# Nanobody mutations at a sulfur carrier subunit interface

The target was the molybdopterin synthase sulfur carrier subunit from Burkholderiales.

Target sequence: MQVNLRFFASLREALGAQRQLELPEGATVAQARQTLIDLGDPYASVLAADRAVRAALNQQVCEGGAILSHGDELAFFPPVTGG

Starting nanobody (VHH), numbered sequentially: EVQLVESGGGVVQPGGSLRLSCAASGFTFSTYQMSWVRQAPGKGPEWVSSIMDDPDYTLYADSVKGRFTISRDNSKNTLYLQMNSLRPEDTALYYCAKESDEPGSPSWYSSQGTLVTVSS

Computed backbone of the complex, before any changes:
Amino acid sequence: MQVNLRFFASLREALGAQRQLELPEGATVAQARQTLIDLGDPYASVLAADRAVRAALNQQVCEGGAILSHGDELAFFPPVTGG
Amino acid sequence: EVQLVESGGGVVQPGGSLRLSCAASGFTFSTYQMSWVRQAPGKGPEWVSSIMDDPDYTLYADSVKGRFTISRDNSKNTLYLQMNSLRPEDTALYYCAKESDEPGSPSWYSSQGTLVTVSS
């Protein structure tokens, strides 16, 4: 299945505004992030598992366990937490 | 230097409305994700809403969805929060926040905020 990735703000600068990503059927948001990491830099460094990155699925904030469907829009963006 | 100055808070009855503003300076406003965060007395910070460098991409906490609207005017370097159907649990000090310049770093907040009190 194919998902449409969006990257915003500082992630957009590092990774580009958008791309498509091919994933196995039933893949999760966490698996999509790991697939990007496995492509290597710049994804590996920007999206590394220890980095605070948030996700939204079809403009709804989501957790890593959310299930993806073909044609979904998946956005990654920096969190607004702590200060 | 980065400055964020909030305004528009006040005392309002349940069901009322307020519009918050945040004047920004010291950075290129249009390229940053901006957010509203609130802190009720004795509680930790709670994310309320975010708007991306694309102003049409907005996100809301479930507790405010359908009642609050985030917007920005990049020509005035100003972030807004329209709050409708206010409830006592919305009582908090509201801060605007700028995303950090580096992924994974804490967001930048002013120390001021604007107080919203919802009570009968």

All structures were computer models, and every effect on binding was predicted from them rather than measured.

## Around target F8 and P79

The first candidate was M52Y/S107Y. Binder M52 had rested against target F8 and F77, while binder S107 had hydrogen-bonded to the backbone of target P79 and touched V80. Predicted affinity was far lower than for the starting design, which remained the incumbent. The mutant could not be placed reliably on the target. Either tyrosine may have been too bulky for its site.

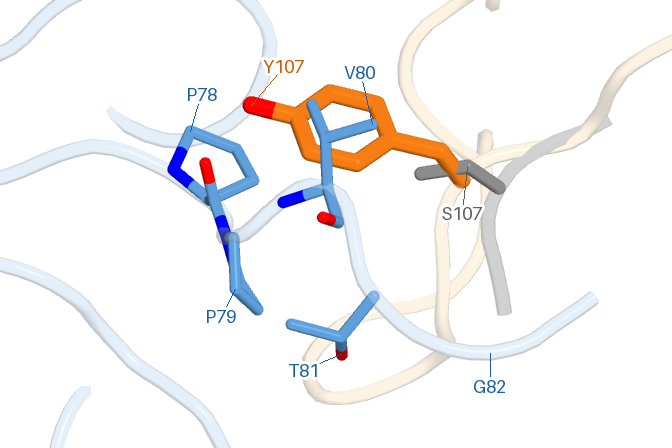
S107Y overlaid near target P79 and V80, with the old side chain gray, the new one orange and target residues blue. Each close-up shows one of several predicted models, with close polar atoms joined by dashes; some don't hold up in repeat predictions, and the text doesn't count them.

T31N/Y57M changed a threonine that grazed target A9 and a tyrosine that lay against target F8, Q59 and A75. The pair was computed to be unfavorable. Binder N31 stayed peripheral, and M57 kept target F8 and Q59 but lost A75. A flexible methionine may have covered this patch less well than a flat ring.

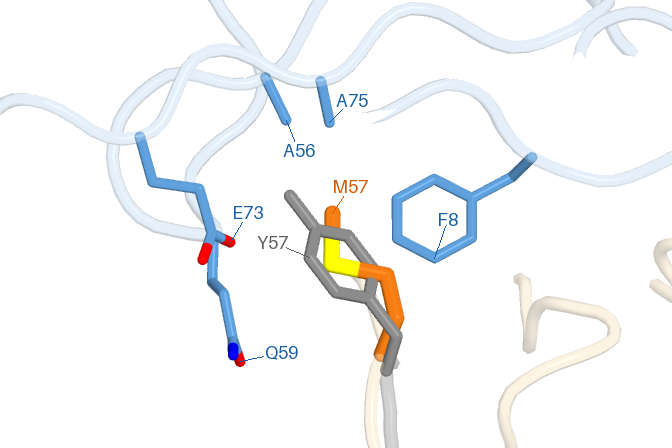
Y57M beside target F8, Q59 and A75.

S107G removed the side chain that bonded to the target's P79 backbone and met V80. Predicted affinity was essentially unchanged, and the mutation was not kept. The glycine only brushed target P79, T81 and G83, suggesting that the serine's hydrogen bond had contributed little overall.

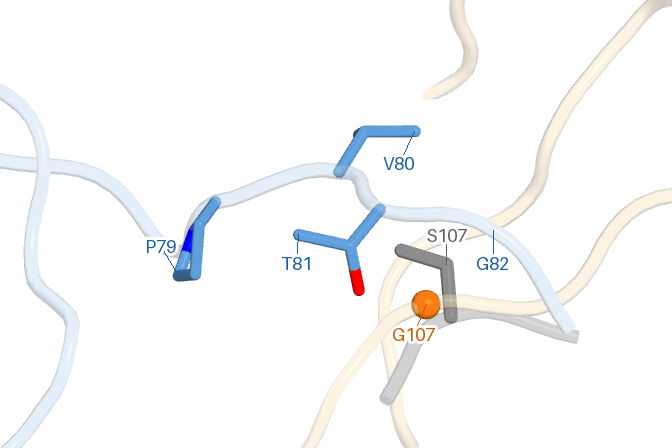
S107G alongside target P79 through G82.

In T31S/Y57F, the binder gave up a methyl group near target A9 and a hydroxyl from the ring lying on target F8, Q59 and A75. Predicted affinity was lower. Both new residues kept the same partners, so the contacts did not explain the loss.

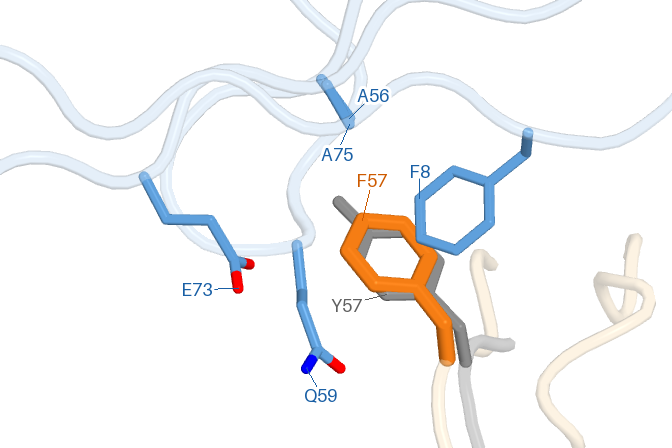
Y57F with target F8, Q59, E73 and A75.

D53Q/Y57T replaced that ring again, along with an aspartate that hydrogen-bonded to the target's A9 backbone and formed a salt bridge with R12. This candidate was computed to be strongly unfavorable, and no dependable binding pose emerged. Glutamine lacks the charge and threonine the broad surface, and either loss could have mattered.

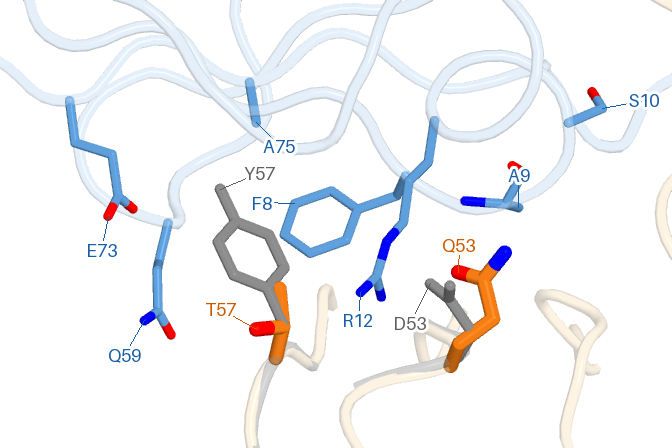
D53Q/Y57T overlaid near target F8, A9, R12 and Q59.

## Target R6 to R12 and the V61 patch

S35W/E99F put aromatic rings at two polar binder positions. S35 had touched target V80, while E99 had leaned on target A9 and P78 and hydrogen-bonded to both the backbone and side chain of S10. Predicted affinity was much lower, and the binding geometry became uncertain. Crowding and the loss of hydrogen-bond acceptors were both plausible causes.

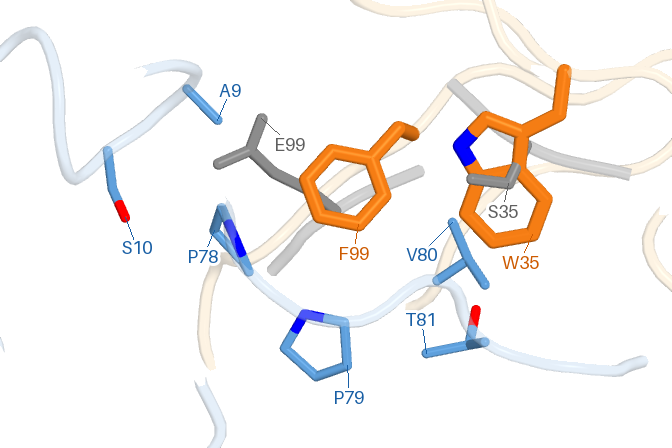
S35W/E99F near target S10, P78 and V80.

L59K altered a leucine nestled among target A56, Q59, V61 and F77. On its own, this mutation was computed to be strongly unfavorable. No convincing pose was found, probably because lysine brought a charge into a largely nonpolar patch, where it would shed water without gaining a charged partner.

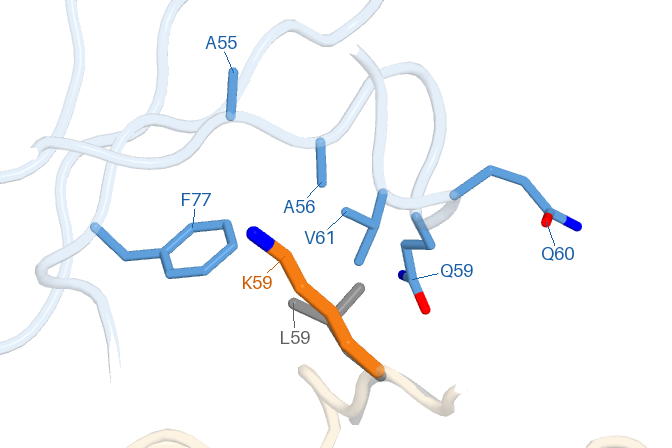
L59K overlaid among target A56, Q59, V61 and F77.

D53N/D54S neutralized two binder aspartates: D53, which held target R12 and the A9 backbone, and D54, which paired with target R6. Predicted affinity was lower than the incumbent's. Both salt bridges and the hydrogen bond gave way to glancing contacts. Elsewhere, binder Q33 reached target A9 and binder P103 reached target S10, while binder Y109 left target G83. The loss suggested that this arginine-bearing edge preferred some negative charge opposite it.

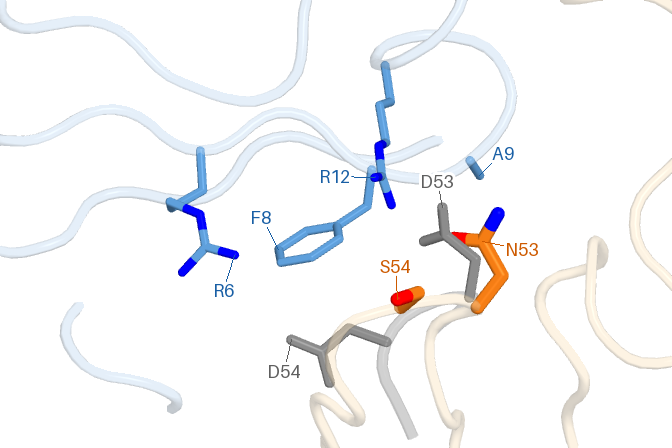
D53N/D54S facing target R6, A9 and R12.

The next candidate, D54F/Y109E, changed the partner of target R6 and a tyrosine lying on the target's terminal G82 and G83. It was computed to be about neutral and was not adopted. Binder F54 leaned on target R12, E109 had no lasting contact, and D53 added packing against target A9. The R6 salt bridge may have been dispensable, or the other changes may have offset its loss.

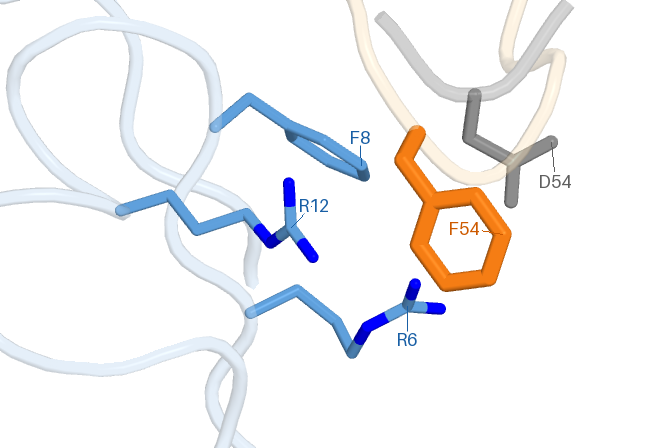
D54F near target R6, F8 and R12.

E99Y replaced only the glutamate that bonded to target S10 and touched A9 and P78. The mutation was computed to be unfavorable. Tyrosine retained just the P78 contact. Binder W108 gained target T81, but D53 lost its bond to target A9 and Y109 came off the target's tail. A ring apparently could not stand in for a carboxylate accepting hydrogen bonds at the start of a helix.

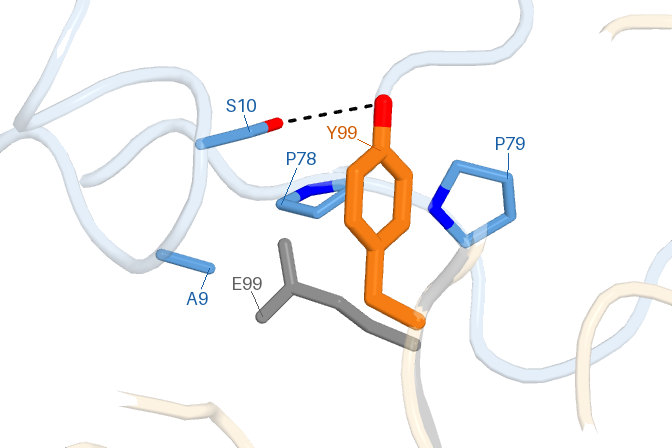
E99Y beside target A9, S10 and P78.

## The rim and the F8/F77 face

T31D/P103I involved the threonine skimming target A9 and a proline whose backbone hydrogen-bonded to target R51. Predicted affinity stayed about level, and the incumbent was retained. Binder D31 still skimmed A9, while I103 lost the bond and lightly touched target V46 and R51. Both binder positions seemed tolerant of change.

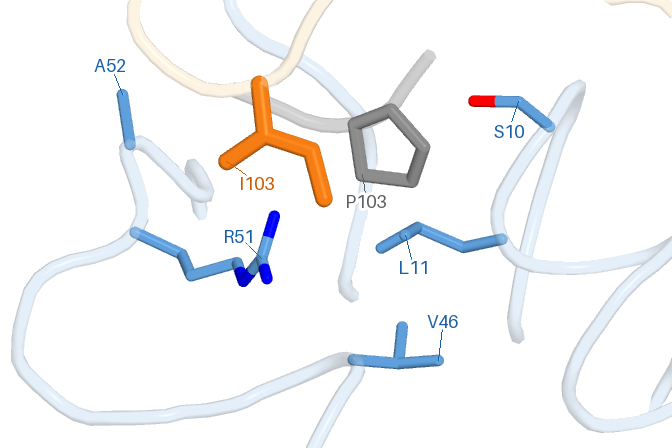
P103I near target V46 and R51.

Y57R/Y109D swapped two binder tyrosines for charged residues, the first over target F8, Q59 and A75, the second over target G82 and G83. Predicted affinity was far lower, with no trustworthy placement of the nanobody. Since an earlier candidate had tolerated an acid at binder position 109, losing the Y57 ring was the likelier cause, though it was not isolated.

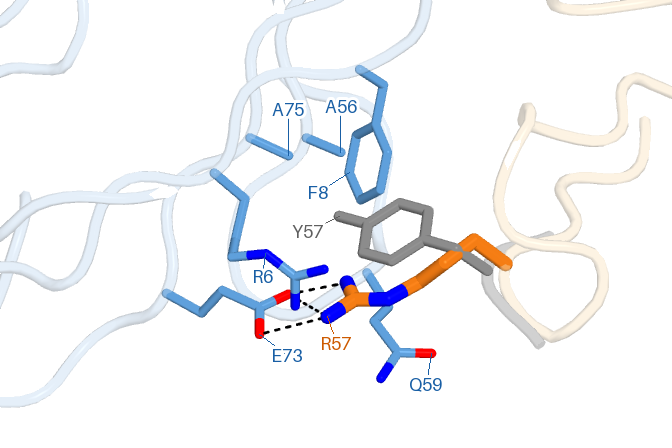
Y57R with target R6, F8, Q59 and A75.

Q33V/Y57Q removed a glutamine hydrogen-bonded to the target's P78 backbone, together with the ring over target F8. The combination was computed to be highly unfavorable, and its pose was unresolved. Lost aromatic packing may again have contributed, as may valine's inability to make the side-chain hydrogen bond.

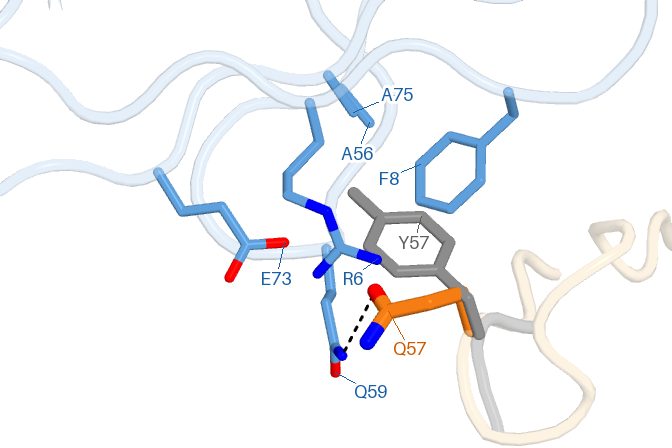
Y57Q next to target F8, Q59 and A75.

M52L exchanged one hydrophobic side chain for another against target F8 and F77. Predicted affinity was lower, and the modelled complex was too uncertain to assign contacts. Shape probably mattered here, since unbranched methionine can bend against aromatic rings in ways that leucine or tyrosine cannot.

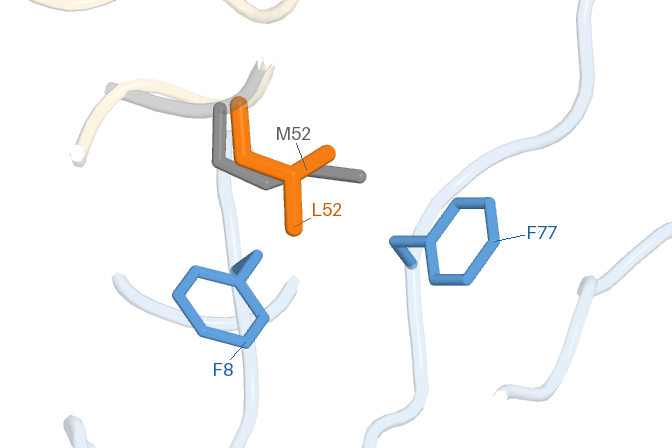
M52L against target F8 and F77.

Q33Y/D53W enlarged the glutamine bonded to target P78 and the aspartate engaging target A9 and R12. This pair was computed to be unfavorable. Binder Y33 kept the backbone bond and spread over target A9, F77, P78 and V80, while W53 lay on target F8 and R12. Binder Y57 and P103 also gained target E73 and S10, respectively. However, the polar interactions of binder D53 were gone, as were the bonds from binder E99 to target S10. The added packing apparently did not repay those losses.

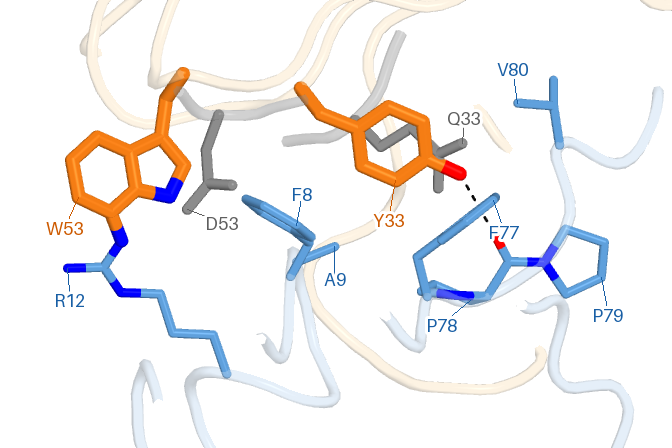
Q33Y/D53W among target F8, R12, F77 and P78.

## Along the target's C-terminal tail

Y109R replaced the tyrosine resting on target G82 and G83. Predicted affinity was higher, and this candidate became the incumbent. The arginine made no persistent target contact, but binder S100 gained a backbone-to-backbone hydrogen bond with target P79. The benefit may therefore have been indirect, through a change in how the binder's CDR3 loop sat.

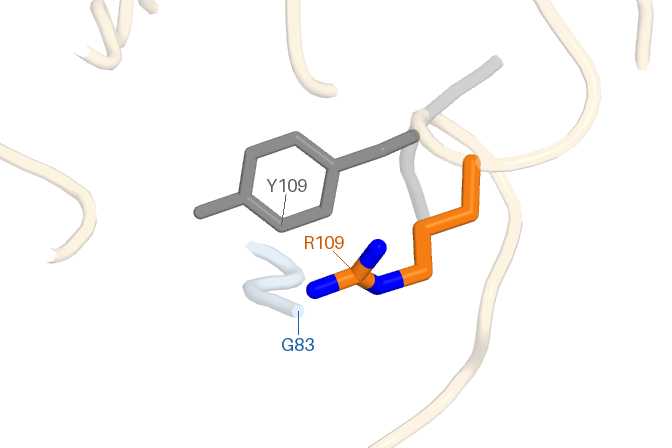
Y109R near target G83, with the two designs superimposed.

Q33M/P103H was made on top of Y109R. In that incumbent, binder Q33 bonded to the target's P78 backbone and touched V80, while P103 had no regular partner. The pair was computed to be favorable and was carried forward. Binder M33 gave up the hydrogen bond and settled against target F77, P78 and V80, and H103 lay against target R51. Methionine plausibly suited that nonpolar surface, though either mutation could have supplied the gain.

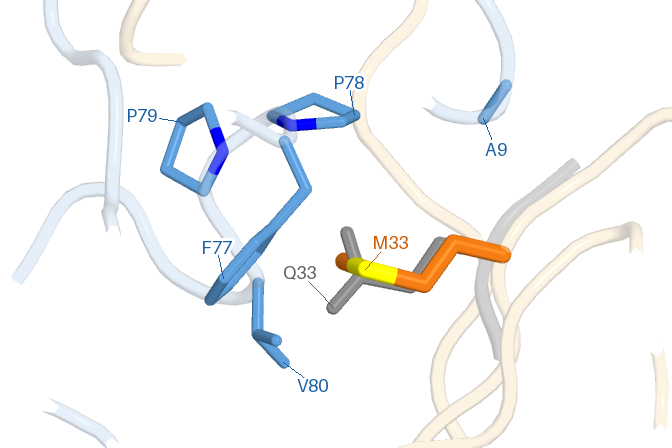
Q33M beside target F77, P78 and V80.

Y32K/S107G changed two binder residues that had no consistent target contact in the incumbent. Predicted affinity was higher, and both mutations were kept. Binder K32 grazed target A9 and E13, and G107 grazed target T81 and G82. Such light contacts explained little. S107G alone had been neutral in the starting design, so the lysine's attraction to E13 may have helped, or glycine may have suited the altered loop.

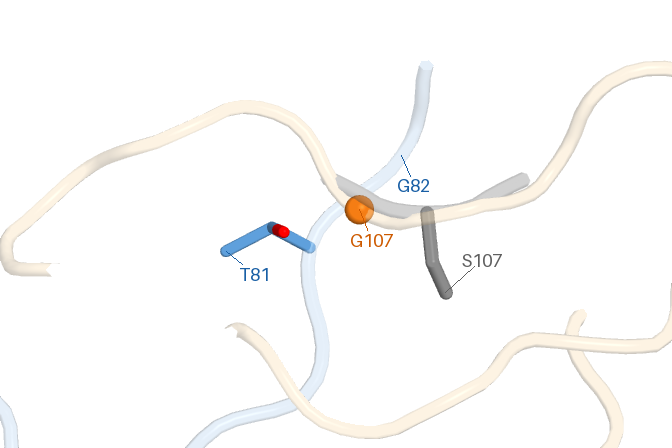
S107G next to target T81 and G82.

S105N lengthened a serine that only brushed target T81. The mutation was computed to be about neutral, so the incumbent stood. Asparagine brushed target G82 instead, probably exchanging one marginal contact for another.

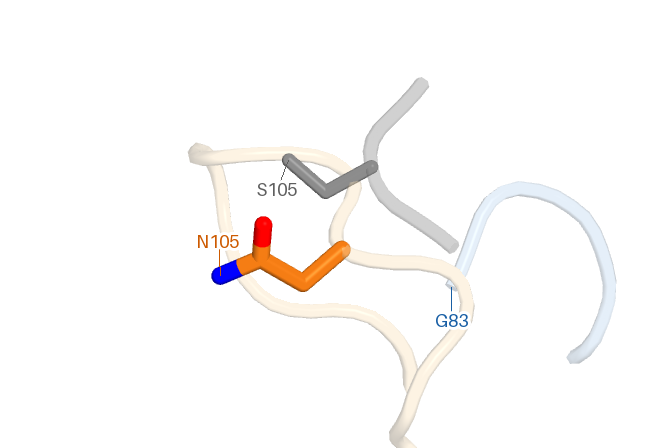
S105N near target G83, with the two designs superimposed.

## The interface as a whole

The best design carried Y32K/Q33M/P103H/S107G/Y109R. Its predicted affinity was far higher than the starting nanobody's, and its interface was modelled with confidence.

Final sequence: EVQLVESGGGVVQPGGSLRLSCAASGFTFSTKMMSWVRQAPGKGPEWVSSIMDDPDYTLYADSVKGRFTISRDNSKNTLYLQMNSLRPEDTALYYCAKESDEHGSPGWRSSQGTLVTVSS

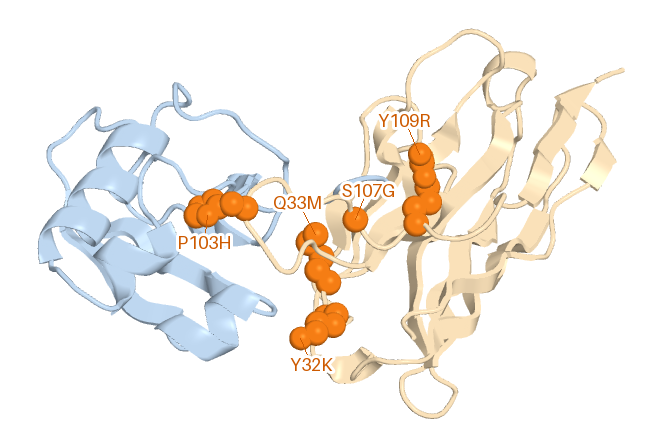
The final complex, with the target pale blue, the binder pale orange and the mutated side chains as orange spheres.

The predictions favored a fitted hydrophobic center. Flexible methionines served at binder position 52, against target F8 and F77, and at 33, against target F77, P78 and V80. Binder L59 covered target A56, Q59, V61 and F77, and binder Y57 covered target F8, Q59 and A75. Every candidate lacking Y57 had lower predicted affinity, though each carried a second mutation. Small S35 and aromatic W47 on the binder completed the surface at target V80 and V61.

Around that center, the models favored acids at binder position 53, for target R12 and the A9 backbone, and at 99, for target S10. The salt bridge from binder D54 to target R6 looked more replaceable. The best design also had the binder's S100 backbone bonded to target P79 and H103 packed against and hydrogen-bonded to target R51, with K32, G107 and R109 at the binder's margins.

The predictions argued against lysine at binder position 59, leucine at 52, an aromatic ring at 99, neutralizing D53 and D54 together, and adding bulk at the expense of the polar anchors.